# Reshaping a minibinder for a HEAT repeat protein

The target is a HEAT repeat-containing protein from Myroides guanonis, and the binder is a helical protein of 87 residues.

Target sequence: MLLRWAIGNTIYITITEDDVEQILHIIQDKENGMSRQMFVAALGKTTSGKAEDVLIKLLDDDEVVVQALEALCRMKSKKSIEKILTLINHPKALVKKEAQKVLKKLS

Starting binder: SRLEILELQIELGELLTSAESPEEYKEEVLEIIRRLKKAVKEVNDDPDNDRALKMFLYHVAKEYQKKHPGSSFDDVKKIFEDYFDSV

Modelled complex:
């Protein structure tokens, strides 16, 4: 468990645009589970439109939805607003609060 | 480098979680943290990096507490954070 956190944290700290394609493969493999969270958050530090599109799709993935919201907010993703609107009444309180917060920041 | 940052985090976590008390390897831990902060700063100077490294220490404290069920997670976390902030 600590190894996966160290790897994710290292990527979060050191990510560049050159890392995006490999990270997209990691986060779309659901067998990686919640360990994807730091990789998802790291994509918010990039300017990739492809990463933005994947992050929007990941808003449907409960294991990483909070990190996807944070990443899209950091990217200032106007494109994501329509999808984030579907989350403001989400049954999980954490997701609902994060979606509302991010929507205010993007508006 | 990225590899150095990864290796130093692994070394830090292994040392802290193998200890009999949070203080056992204090000086070695402080040296690893100094090297880790230097390695991170050489990559970038983002103030968010300290928060990221503290998140790693949060998980190290959780692992320590699992090995020492009588210990207080909040106390252990505070000790590790104080080590980080002292360097």
């Amino acid at each position: 468990m600590l190894l996966r956190w160290a790897i994710g944290n290292t990527i979060y700290i050191t990510i560049t645009e050159d890392d995006v394609e490999q990270i997209l493969h990691i986060i779309q493999d659901k067998e990686n589970g919640m360990s994807r969270q730091m990789f998802v958050a790291a994509l918010g530090k990039t300017t990739s439109g492809k990463a933005e599109d994947v992050l929007i799709k990941l808003l449907d993935d409960d294991e990483v939805v909070v990190q996807a919201l944070e990443a899209l907010c950091r990217m200032k993703s106007k494109k994501s607003i329509e999808k984030i609107l579907t989350l403001i009444n989400h049954p999980k309180a954490l997701v609902k609060k994060e979606a509302q917060k991010v929507l205010k920041k993007l508006s | 480098s990225r590899l150095e940052i990864l290796e130093l985090q692994i070394e830090l976590g292994e040392l802290l979680t193998s200890a009999e008390s949070p203080e056992e390897y204090k000086e070695e831990v402080l040296e690893i943290i100094r090297r880790l902060k230097k390695a991170v700063k050489e990559v970038n100077d983002d103030p968010d990096n300290d928060r990221a490294l503290k998140m790693f220490l949060y998980h190290v404290a959780k692992e320590y507490q699992k090995k020492h069920p009588g210990s207080s997670f909040d106390d252990v976390k505070k000790i590790f954070e104080d080590y980080f902030d002292s360097v």

All structures and binding outcomes here are computed, with nothing measured in an experiment.

The site centres on a helix near the target's N-terminus, where hydrophobic Trp5 and Ile13 flank polar Asn9 and Thr10. The binder's first and third helices make most of the contacts, with salt bridges to target Asp19 and Arg74. Each step substitutes binder residues in the running best, initially the starting design.

## Step 1

Glutamine 9, hydrogen bonded to target Asn9 and Thr10, changes to glutamate. Asparagine 49 to leucine and leucine 53 to isoleucine alter neighbours of target Ile13, while histidine 59, against target Trp5, becomes asparagine.

The variant ranks far worse than the start. Binder Leu49 meets target Ile13, but Ile53 leaves it, and Glu9 loses the hydrogen bond to target Asn9. The losses probably outweigh the gain.

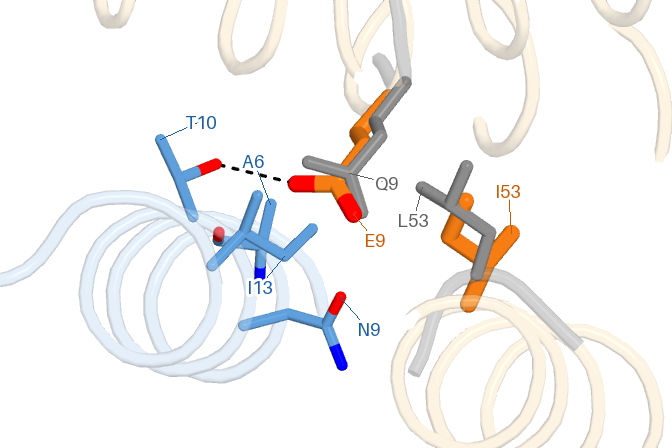
Glutamine 9 to glutamate and leucine 53 to isoleucine, old side chains gray and new orange, with target Asn9, Thr10 and Ile13 in blue. Dashes in these pictures mark polar contacts in a single prediction; only those that persist from model to model count as bonds in the text.

## Step 2

Isoleucine 5, against target Thr10, becomes asparagine. Asparagines 44 and 49, both beside target Ile13, become valine and glycine. Phenylalanine 56, covering target Trp5 and Ala6, becomes histidine.

Predicted binding is much worse, and no reliable pose emerges. Stripping hydrophobic surface from two helices may be responsible.

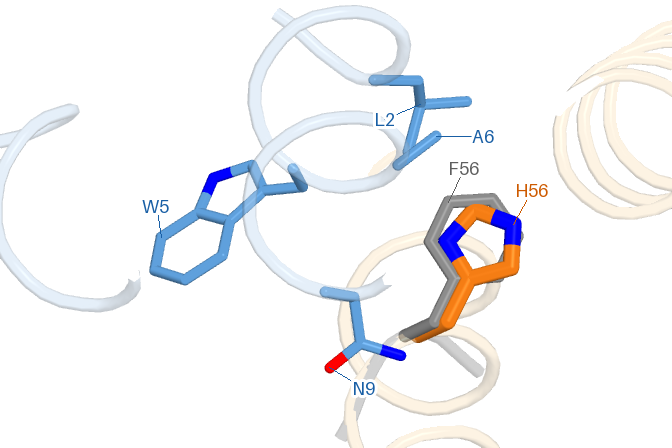
Phenylalanine 56 to histidine, overlaid on the earlier pose near target Trp5 and Ala6.

## Step 3

Isoleucine 5 to leucine and glutamine 9 to asparagine change contacts with target Thr10. Methionine 55, without a steady partner, becomes phenylalanine, and phenylalanine 56, on target Trp5 and Ala6, becomes tyrosine.

This design scores above the start and becomes the running best. Binder Phe55 lies against target Trp5 and Met38, and Tyr56 additionally reaches target Asn9. Broader aromatic packing plausibly offsets the loss of hydrogen bonds to target Tyr12, though no substitution is tested alone.

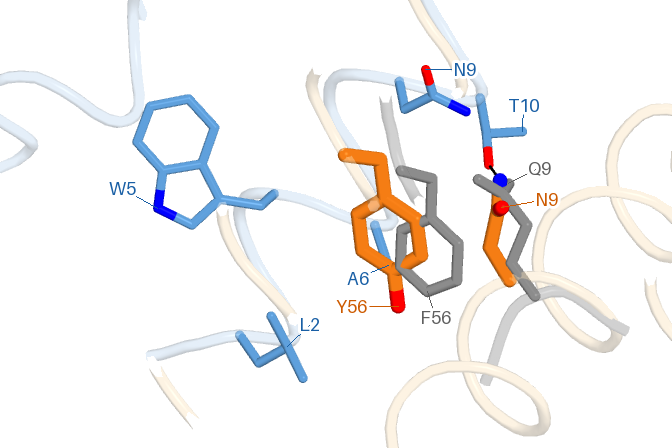
Phenylalanine 56 to tyrosine and glutamine 9 to asparagine, with target Trp5, Asn9 and Thr10.

## Step 4

Arginine 2, which holds target Ile11, Thr14 and Asp19, becomes lysine. Alanine 52, on target Tyr12, becomes leucine, and leucine 53, on target Ile13, becomes isoleucine.

The set is expected to reduce affinity sharply. Lys2 lets go of target Ile11 and Ile53 of target Ile13, while binder Asp46 loses its salt bridges. The bulkier Leu52 may displace the start of the third helix.

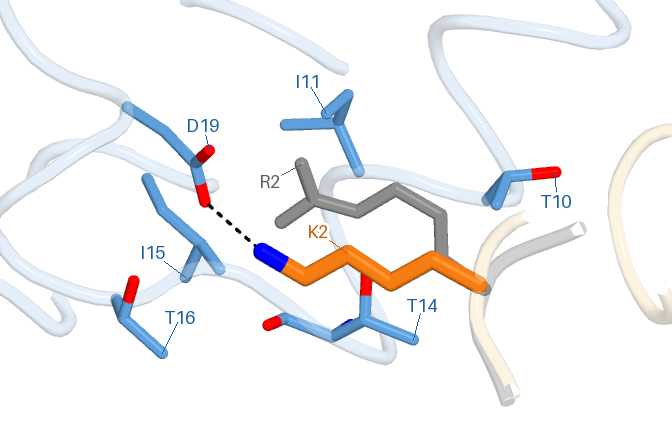
Arginine 2 to lysine, beside target Ile11, Thr14 and Asp19.

## Step 5

Arginine 2 to lysine returns, with valine 29 to alanine outside the interface. Aspartate 48, touching target Tyr12 and Arg74, becomes alanine, and leucine 53, on target Ile13, becomes threonine.

The result ranks about level with the running best and is not kept. Ala48 cannot form a salt bridge, but Thr53 hydrogen bonds to target Asn9, perhaps compensating. Lys2 still pairs with target Asp19.

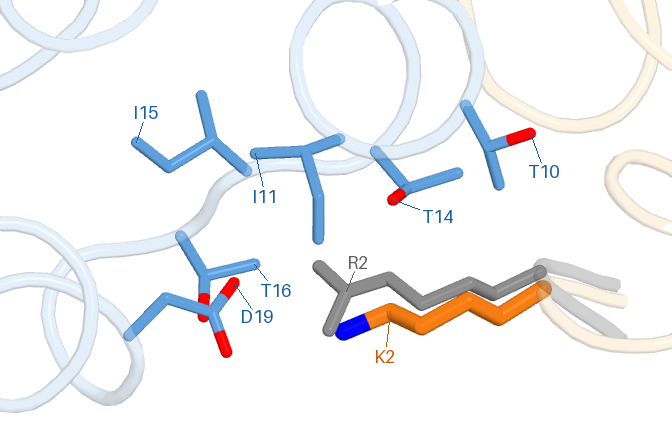
Arginine 2 to lysine, with target Thr14 and Asp19.

## Step 6

Leucine 5, grazing the target, becomes glutamate, and leucine 6, on target Ala6, Ile7 and Thr10, becomes arginine. Aspartate 46, paired with target Lys45 and Arg74, becomes proline. Tyrosine 56, over target Trp5, becomes lysine.

The variant scores far below the running best and cannot be placed with confidence. Charges facing largely nonpolar surface are a likely cause.

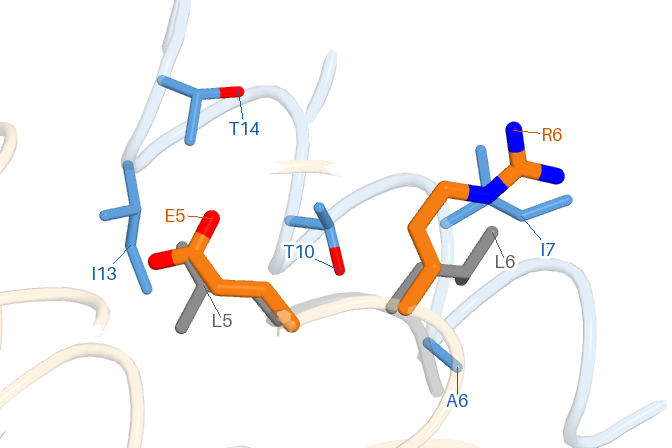
Leucine 6 to arginine and leucine 5 to glutamate, overlaid on the earlier pose near target Ile7 and Thr10.

## Step 7

Aspartates 46 and 48, both partners of target Arg74, become glutamate and phenylalanine. Leucine 53, on target Ile13, becomes tyrosine, and histidine 59, on target Trp5, becomes methionine.

This combination is predicted to bind much worse. Tyr53 hydrogen bonds to target Asn9, but Glu46 only brushes target Lys45 and Phe48 finds no steady partner. The missing salt bridges may explain the drop.

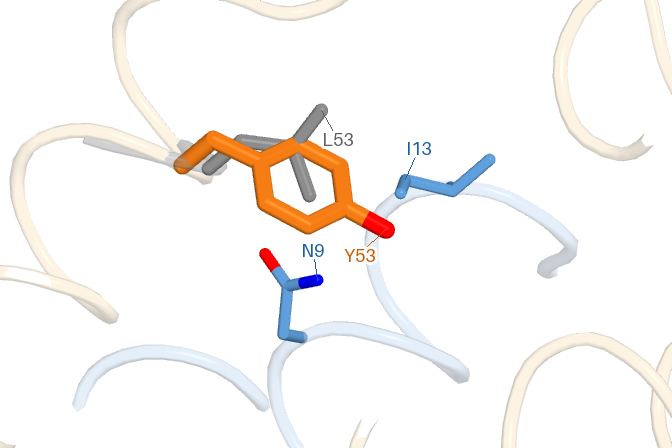
Leucine 53 to tyrosine, with target Asn9 and Ile13.

## Step 8

Leucine 6, spanning target Ala6, Ile7 and Thr10, becomes alanine. Leucine 53, on target Ile13, and glutamate 63, skimming target Leu2, both become aspartate.

Predicted binding is essentially unchanged, so the running best stays. The new alanine reaches only target Thr10, but Asp53 hydrogen bonds to target Asn9 and Asp63 rests on target Leu2, possibly an even trade.

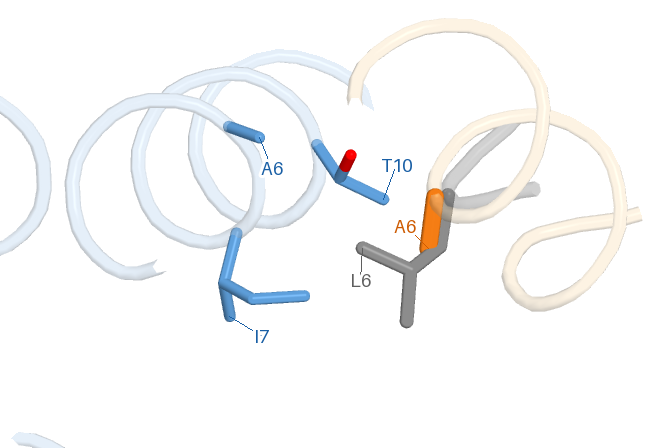
Leucine 6 to alanine, with target Ala6, Ile7 and Thr10.

## Step 9

Arginine 2, paired with target Asp19, and glutamate 63, near target Leu2, both become phenylalanine. Alanine 52 to leucine and histidine 59 to glutamine alter contacts with target Tyr12 and Trp5, respectively.

The design ranks far worse, with an uncertain pose. Phenylalanine cannot supply the arginine's salt bridge or hydrogen bonds, which may contribute.

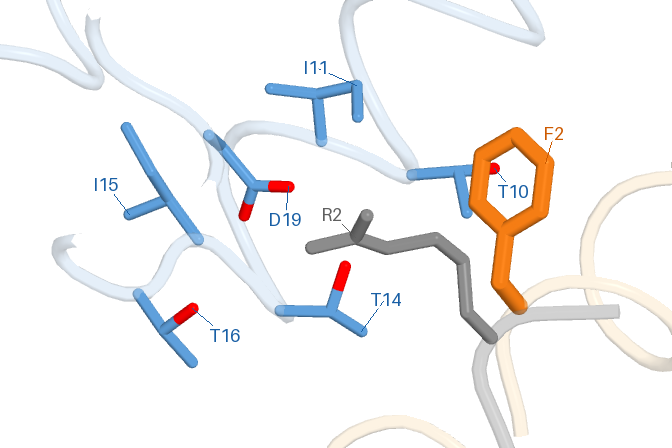
Arginine 2 to phenylalanine, overlaid on the earlier pose near target Thr14 and Asp19.

## Step 10

Leucine 6, on target Ala6, Ile7 and Thr10, becomes glutamate, and asparagine 49, on target Ile13, becomes aspartate. Alanine 52, on target Tyr12, becomes glycine, and phenylalanine 55, on target Trp5 and Met38, becomes tryptophan.

Together they are predicted to diminish binding. Trp55 adds a hydrogen bond to target Gln37, and Asp49 pairs with target Lys45 and Arg74. However, binder Asp46 and Asp48 each lose a salt bridge, and thinner packing at Glu6 and Gly52 probably tips the balance.

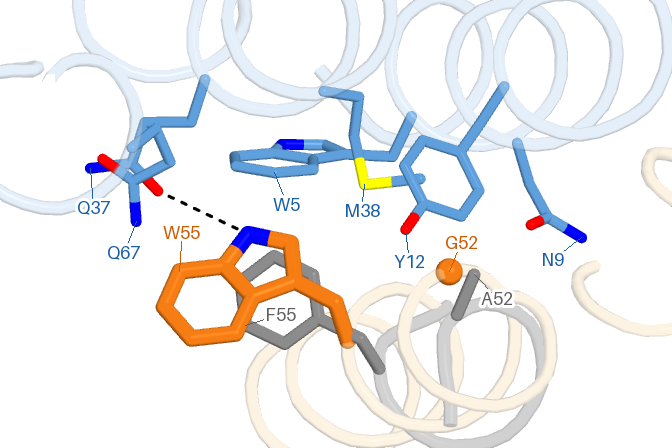
Phenylalanine 55 to tryptophan and alanine 52 to glycine, with target Trp5, Tyr12, Gln37 and Met38.

## Step 11

Arginine 2, the partner of target Asp19, becomes glutamate. Leucine 5, lightly touching target Thr10, becomes tryptophan, and isoleucine 10, against target Leu3, becomes arginine.

Expected affinity falls steeply, and the model finds no dependable pose. Glu2 may repel target Asp19, while Arg10 would put charge against a hydrophobic residue.

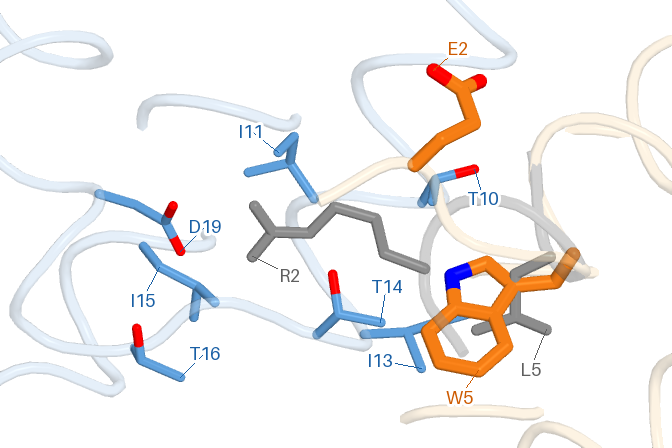
Arginine 2 to glutamate and leucine 5 to tryptophan, overlaid on the earlier pose near target Thr14 and Asp19.

## Step 12

Leucine 6, on target Ala6, Ile7 and Thr10, becomes phenylalanine. Threonine 17, grazing target Leu2, becomes isoleucine, and aspartate 46, bridging target Lys45 and Arg74, becomes alanine.

This variant scores far below the running best. Ile17 settles against target Leu2, but Phe6 trades target Thr10 for Leu3, and Ala46 makes no lasting contact. The added hydrophobic packing seemingly cannot replace what is lost.

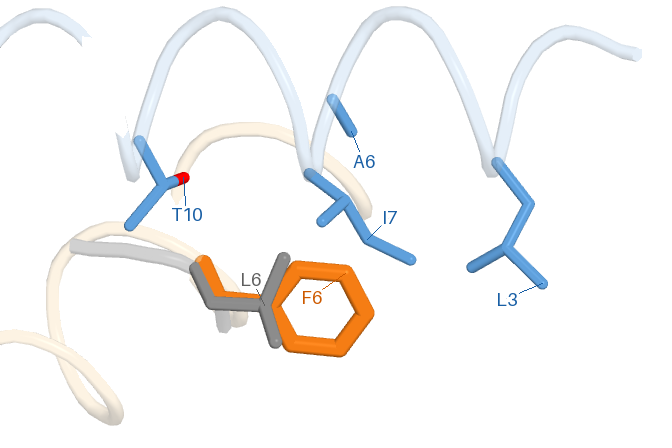
Leucine 6 to phenylalanine, with target Leu3, Ala6, Ile7 and Thr10.

## Step 13

Arginine 2 to tyrosine and leucine 6 to phenylalanine change the partners of target Asp19 and Ile7. Leucine 53 to isoleucine and phenylalanine 55 to leucine change those of target Ile13 and Met38.

The design is predicted to bind far worse, and its placement is unreliable. Disturbing both main contact helices may be too much.

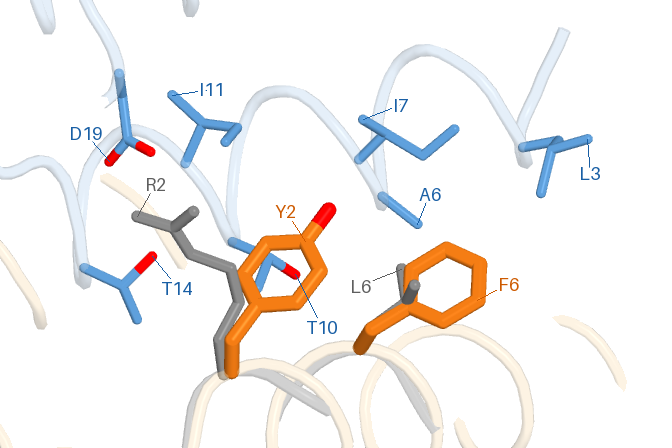
Arginine 2 to tyrosine and leucine 6 to phenylalanine, with target Ile7, Thr14 and Asp19.

## Step 14

Valine 43, on target Thr14, becomes proline, and arginine 51, just reaching target Glu70, becomes leucine. Alanine 52 to glycine and tyrosine 56 to histidine alter contacts with target Tyr12 and Trp5, respectively.

The result ranks far worse, without a trustworthy pose. Proline and glycine both tend to destabilize helices, so the binder's fold may suffer.

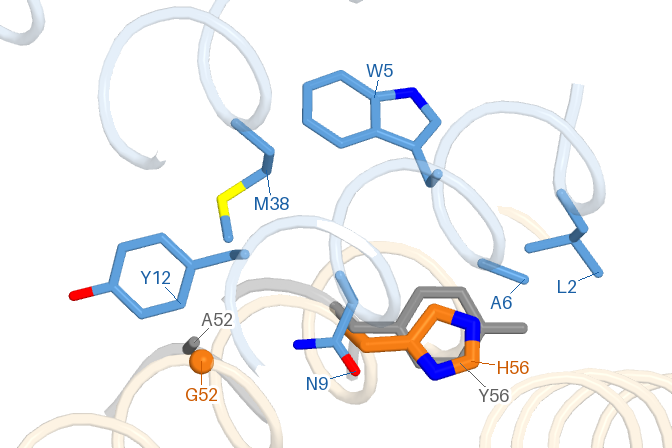
Tyrosine 56 to histidine and alanine 52 to glycine, overlaid on the earlier pose near target Trp5 and Tyr12.

## Step 15

Leucine 6 to glutamine and asparagine 9 to lysine replace neighbours of target Ala6 and Thr10. Glutamate 63, near target Leu2, becomes isoleucine.

These substitutions are expected to reduce affinity greatly. Ile63 meets target Leu2, but the binder shifts and its Asp46 loses its salt bridges. Neither Gln6 nor Lys9 covers target Ala6, which may loosen the first helix.

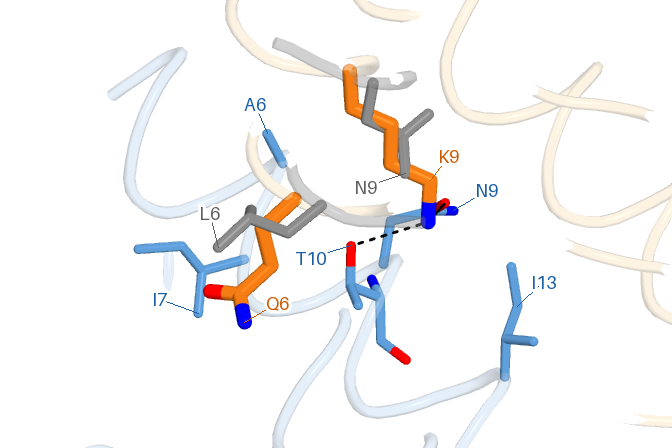
Asparagine 9 to lysine and leucine 6 to glutamine, with target Ala6, Ile7 and Thr10.

## Step 16

Glycine 13, scarcely reaching target Leu2, becomes alanine. Leucine 53, on target Ile13, becomes asparagine, and histidine 59, on target Trp5, becomes glutamine.

The trio is predicted to boost binding and is kept. Ala13 rests on target Leu2, Asn53 hydrogen bonds to target Asn9, and Gln59 stays on target Trp5. Binder Asp48 and Arg51 regain hydrogen bonds to target Tyr12, although Asp46 releases target Lys45. A steadier first helix and a better polar match could both contribute.

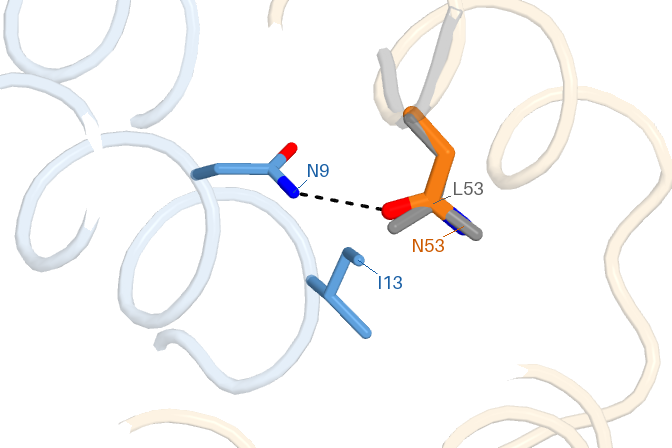
Leucine 53 to asparagine, with target Asn9 and Ile13.

## What this target wants

The best design combines steps 3 and 16. It ranks far better than the start, with a confidently predicted interface.

Final binder: SRLELLELNIELAELLTSAESPEEYKEEVLEIIRRLKKAVKEVNDDPDNDRANKFYLYQVAKEYQKKHPGSSFDDVKKIFEDYFDSV

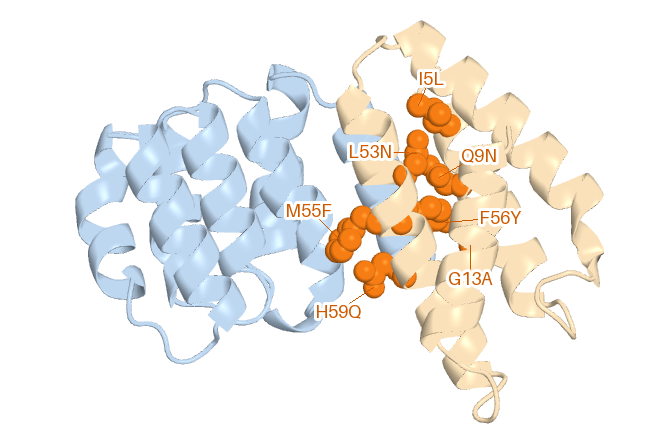
The final complex, target pale blue and binder pale orange, with side chains that differ from the start as orange spheres.

Because substitutions always come in groups, preferences at single positions are inferences. On the binder's first helix, the predictions favor a positive residue at 2 for target Asp19, with arginine also reaching target Ile11. They favor leucine at 6, though alanine seems tolerable, a neutral amide at 9 for target Thr10, and nonpolar residues at 10 and 13 for target Leu3 and Leu2.

Further along the binder, they favor aspartate at 46, and less strictly at 48, facing target Arg74. Alanine at 52 suits target Tyr12, a compact polar residue at 53 suits target Asn9, and phenylalanine and tyrosine at 55 and 56 cover target Trp5.

The binder changes to avoid are those seen only in lower-ranked designs: losing the positive charge at 2, replacing Asp46 or Ala52, polar or aromatic residues at 6, isoleucine at 53, and histidine or lysine at 56.